Side-chain substitutions in a minibinder against a bacterial CBS domain-containing protein

The target was a bacterial CBS domain-containing protein with the sequence: MEIAEKTTSRVDSAVDVLSGKLKDILAQKEKGVIQVDSDCIVVEAARKMRDNKVGALMVLENGELVGIFTERDLMSRVVAERLDPETVKVSAAMTSSIATVPLETPIREAANLMSQNRIRHLPVLQDGKLCGVISAGDIFAWKLREQEFTLHQLEDYFFKT

The starting minibinder had the sequence: MSLRELKDLFFKDVDDDLFSDEVKELSRLLEEMFDILMNGEPGGEEDAREYIRRARRLMRRVRREYQ

All structures were computed, and each change in binding reflects how a structure prediction model scored the variant's interface, not a measurement.

The first variant, M59L/V62A, was predicted to improve binding over the starting design. In the binder's third helix, M59 had lain against target Q147, E148 and L151, whereas leucine kept only E148. Position 62 remained at the fringe of target F140 and L144. Elsewhere, binder E45 and A48 gained contact with target F159, so the shorter side chains may have let the helix settle differently. The pair was carried forward as the parent sequence.

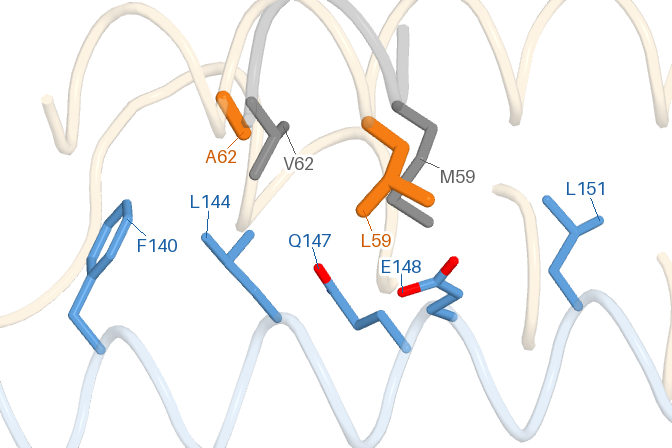
Substitutions M59L/V62A, with old side chains in gray, new ones in orange, and target F140, L144, Q147, E148 and L151 in blue. Dashes in these pictures mark polar contacts in a single prediction; the text follows the consensus of the predictions, so the two can differ.

For D13E/F19Q, the predicted effect was negative. Both positions lay in the loop after the binder's first helix, where residue 13 only grazed target N112 in either form. Binder F19 had rested against target I139, F140 and K143, while glutamine merely brushed K143. The loss of this hydrophobic contact was the likelier cause, and the parent sequence was kept.

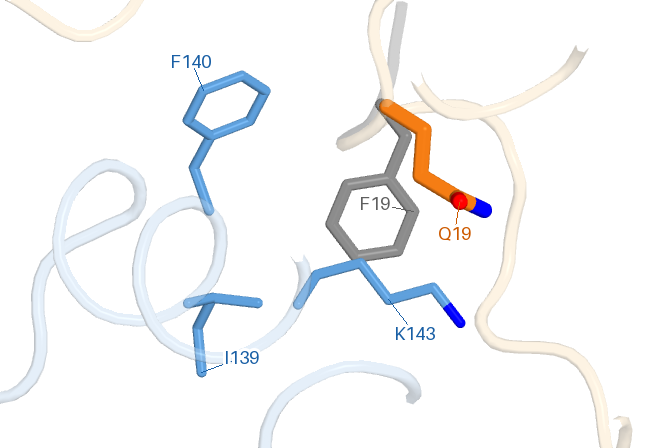
F19Q beside target I139, F140 and K143.

The variant M33D/F34V was far inferior by the score and was discarded. In the second helix, binder M33 had contacted target L154, which F34 touched lightly. The variant could not be placed reliably on the target, so its contacts were unknown. A charged aspartate beside a leucine would plausibly be costly to bury, although the two substitutions were not separated.

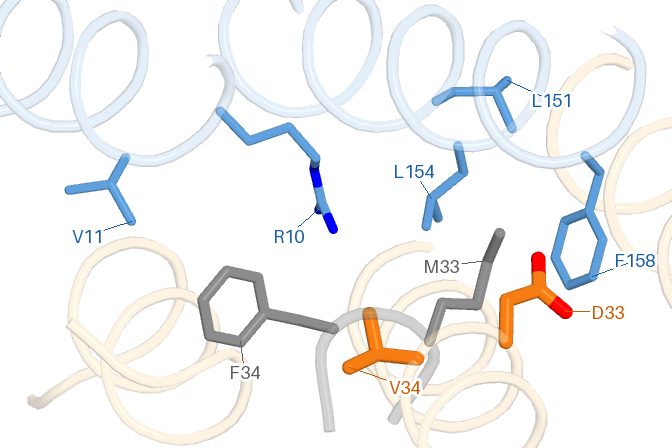
M33D/F34V with target R10, V11, L151, L154 and F158.

With L6I/A48E, predicted binding was essentially unchanged, and the parent sequence stood. Isoleucine preserved the first helix's contact with target V11. In the third helix, glutamate met target F158 and F159 as alanine had, suggesting that position 48 had room for a longer, polar side chain.

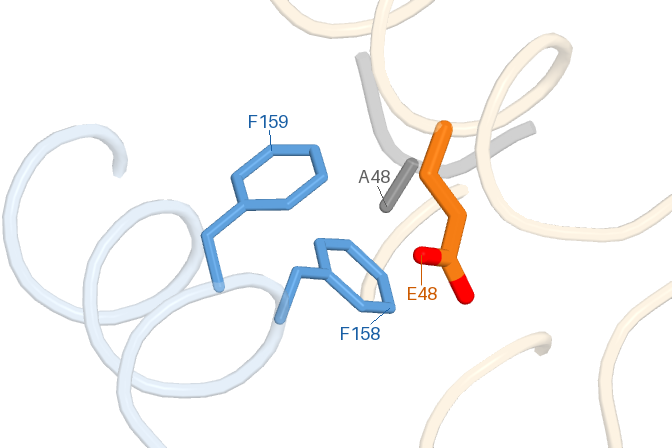
A48E next to target F158 and F159.

F19D/I52M was predicted to impair binding and was not retained. The aspartate in the binder's loop formed a salt bridge with target K143 but gave up I139 and F140. In the third helix, methionine kept target E155 and F159 while losing L151. Together with the earlier glutamine, this suggested that a polar residue could not replace the ring of binder F19, though I52M may have contributed.

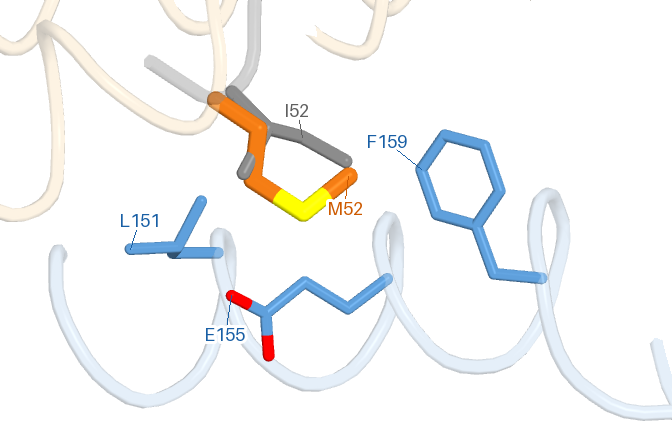
I52M among target L151, E155 and F159.

The single substitution L26V was superior by the score and entered the parent sequence. Both leucine and valine lay against target Q147 from the second helix, so the local contact did not explain the gain. Elsewhere, binder L3, L30 and M33 gained target Y157, L154 and F158, respectively, while binder L6 and F10 lost contacts near the target's N terminus. The smaller side chain may have allowed a closer fit along the target's C-terminal helix.

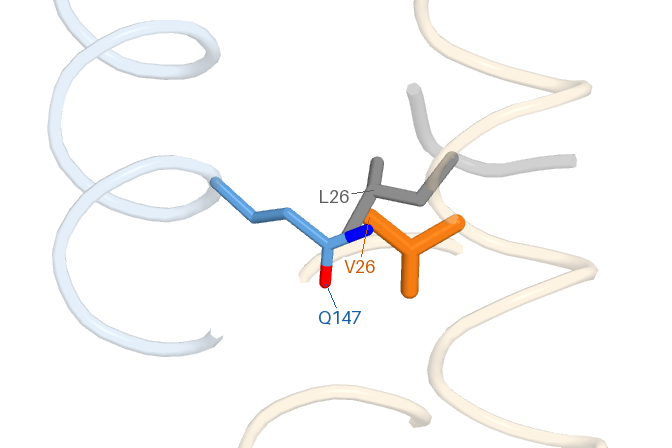
L26V beside target Q147.

The predicted effect of D15L/R56K was neutral, leaving the parent sequence in place. Binder D15, in the loop, had made hydrogen bonds to target N112 and S115, whereas leucine only skimmed S115. In the third helix, lysine maintained the salt bridge to target E155 and also reached L151. The loop's hydrogen bonds thus appeared dispensable, although a shift in the binder's position complicated the comparison.

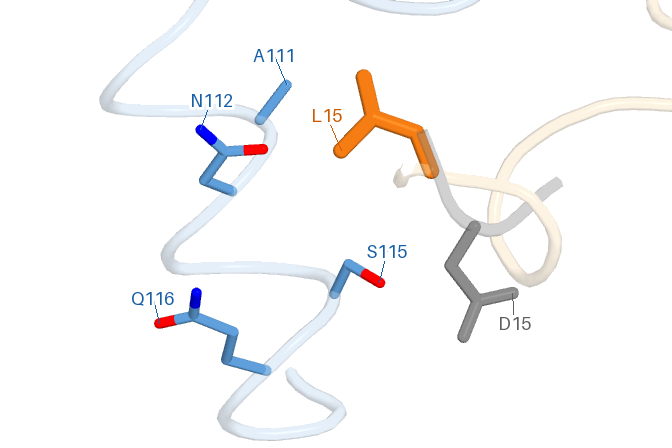
D15L with target A111, N112, S115 and Q116.

L3D/E5R, in the first helix, was inferior by the score and was set aside. Binder L3 had leaned on target Y157 and made a backbone hydrogen bond to it, while aspartate found no lasting partner. Position 5 had no stable target contact before or after. The loss was therefore more readily attributed to a charge replacing the leucine beside an aromatic ring.

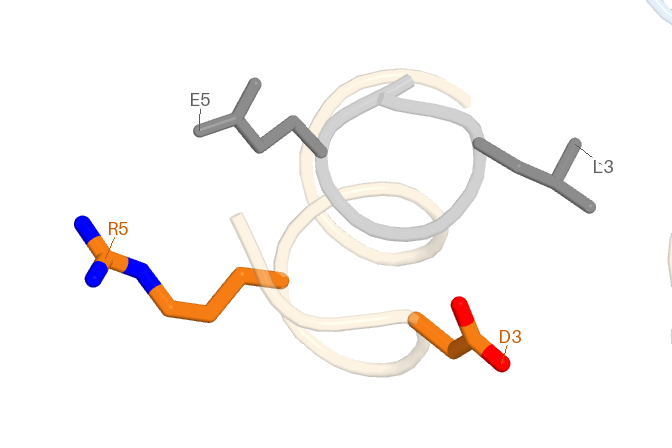
L3D/E5R, with the old binder overlaid on the new pose and no target residue near enough to be drawn.

Binding was predicted to be impaired by I36L/A48Q, which was dropped. Binder I36, in the second helix, had contacted target F158, but its isomer leucine made no steady contact. Glutamine at binder position 48 kept target F158 and added F159. Since the similarly sized glutamate had been tolerated there, the altered branching at position 36 was the more probable cause.

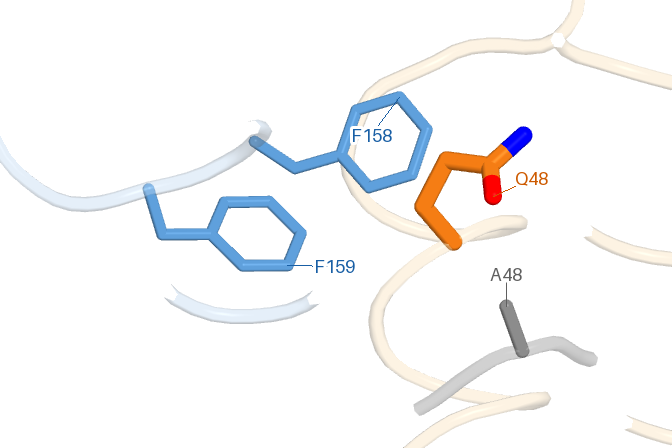
A48Q alongside target F158 and F159.

S20T/F34Q was level with the parent sequence by the score and did not replace it. Threonine in the binder's loop made fuller contact with target F140 than serine had. Binder F34 had by now been lying against target T150 and L154, whereas glutamine met target V11 and V15 in a shifted pose. An aromatic ring at position 34 seemed not to be essential, unless the threonine offset its loss.

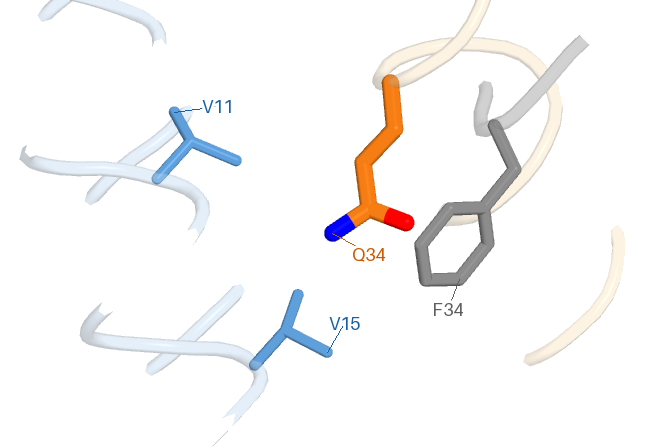
F34Q near target V11 and V15, with the old binder overlaid on the new pose.

For V26A/L30A, the predicted effect was strongly negative, and the variant was rejected. In the second helix, binder V26 had touched target Q147, and L30 had nestled among target Q147, T150, L151 and L154. No dependable model of the new complex emerged. Two alanines probably left a hollow in the middle of the interface, with L30 the more suspect loss given its broad contact.

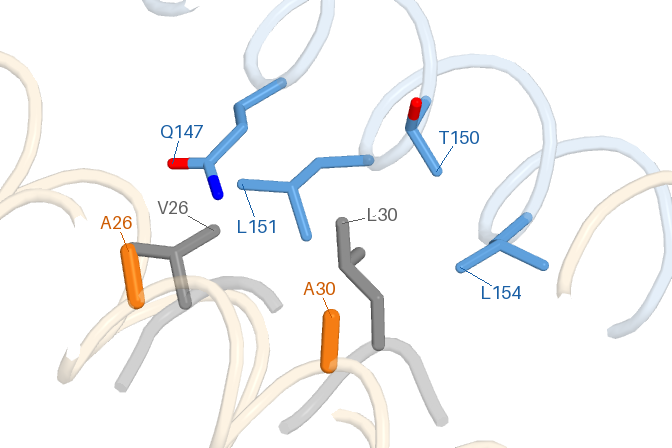
V26A/L30A facing target Q147, T150, L151 and L154.

V14Q/Y66M was predicted to improve binding and became the parent sequence. In the loop, binder V14 had rested on target R108, whereas the longer, polar glutamine formed a hydrogen bond with target K143. At the end of the third helix, methionine kept the tyrosine's hydrophobic contacts with target F140 and A141 but not G137. Binder M1 and L9 also gained target A14, while binder D15 released target S115. The new hydrogen bond may have helped, but neither substitution was tested alone.

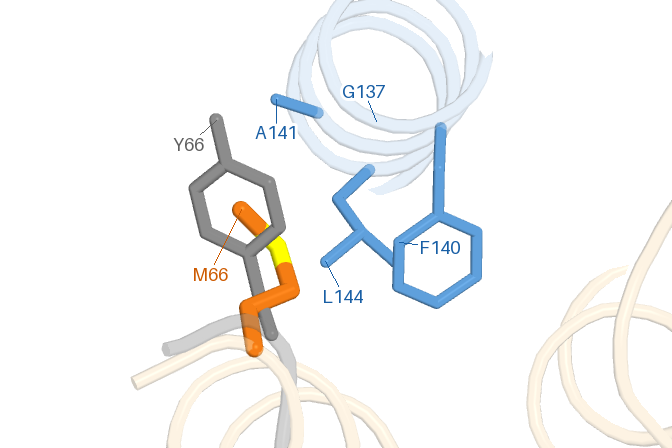
Y66M with target G137, F140, A141 and L144.

S27Y/L37A made little difference to predicted binding and was not carried forward. Within the second helix, tyrosine exchanged the serine's hydrogen bond to target Q147 for close contact with the same residue. Alanine still met target Y157 and F158 and added a backbone hydrogen bond to Y157. Both sites kept their partners, which may explain the tolerance.

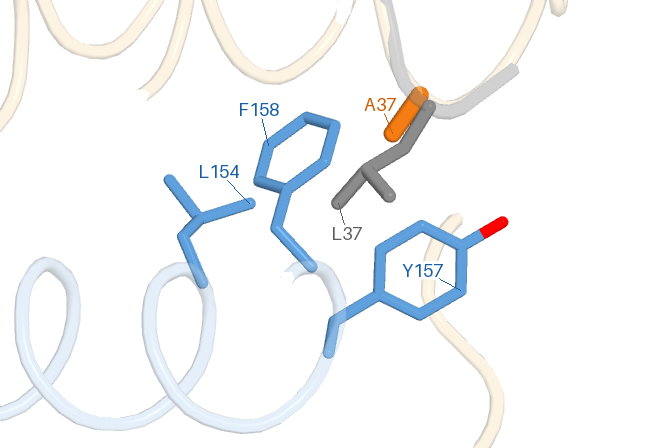
L37A beside target L154, Y157 and F158.

The predicted effect of L3K/F34W was negative, so the parent sequence remained. Lysine at binder position 3 lost target Y157, as aspartate had, and the bulky tryptophan contacted target V11 in place of T150 and L154. Either charge at position 3 had now accompanied a decline. However, the Y157 contact had also vanished in neutral variants, so its loss alone was an incomplete explanation.

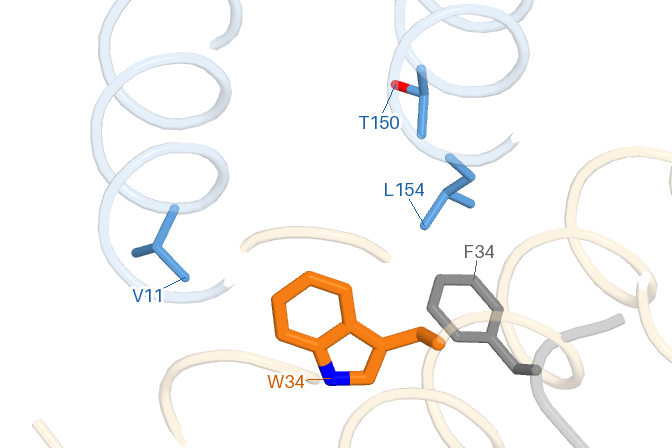
F34W with target V11, T150 and L154.

L18M was comparable to the parent sequence by the score and was not adopted. In the binder's loop, methionine preserved the leucine's contacts with target A111 and S115 and extended to I139. Either hydrophobic side chain apparently suited this site, and the added contact brought no clear benefit.

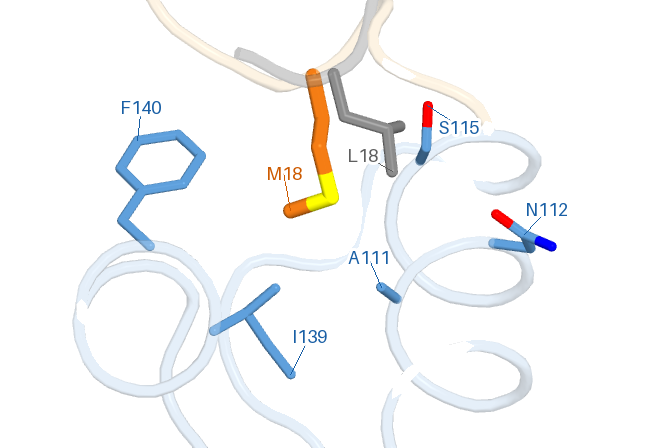
L18M among target A111, N112, S115, I139 and F140.

S20P/E45R was predicted neither to improve nor to impair binding appreciably, and the parent sequence was kept. Proline in the loop sat against target F140, which serine had only brushed. In the third helix, arginine retained the glutamate's contact with target F159, reached F158 and donated a hydrogen bond to its backbone. These contacts did not explain the absence of a gain.

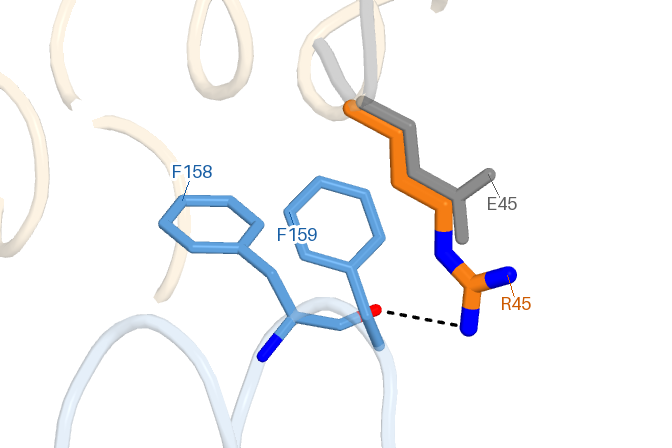
E45R next to target F158 and F159.

The best design overall carried V14Q/L26V/M59L/V62A/Y66M. It was far superior to the starting design by the score, and its interface was predicted with confidence. Its sequence was: MSLRELKDLFFKDQDDDLFSDEVKEVSRLLEEMFDILMNGEPGGEEDAREYIRRARRLLRRARREMQ

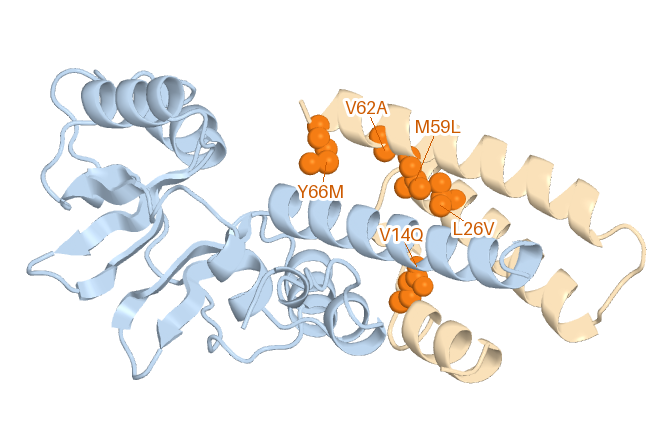
The final complex, with the target in pale blue, the binder in pale orange and the side chains that differ from the start as orange spheres.

Taken together, the predictions favored a largely hydrophobic binder face along the target's C-terminal helix. Binder L30 and M33 covered target L151 and L154, I36 met target F158, I52 spanned target L151 to F159, and the ring of binder F19 lay on target I139 and F140. Smaller nonpolar side chains were favored at binder position 26 and, as a pair, at 59 and 62, as was glutamine at 14 together with methionine at 66. Polar partners bordered this face, with binder Q14 and D16 engaging target K143, and binder R56 and R63 forming salt bridges with target E155 and E148.

Binder positions 15, 18, 20, 27, 37, 45 and 48 tolerated change without clear benefit. On the evidence of paired substitutions, the predictions disfavored polar residues at binder position 19, charges at 3 or 33, leucine at 36, and trimming 26 and 30 together to alanine.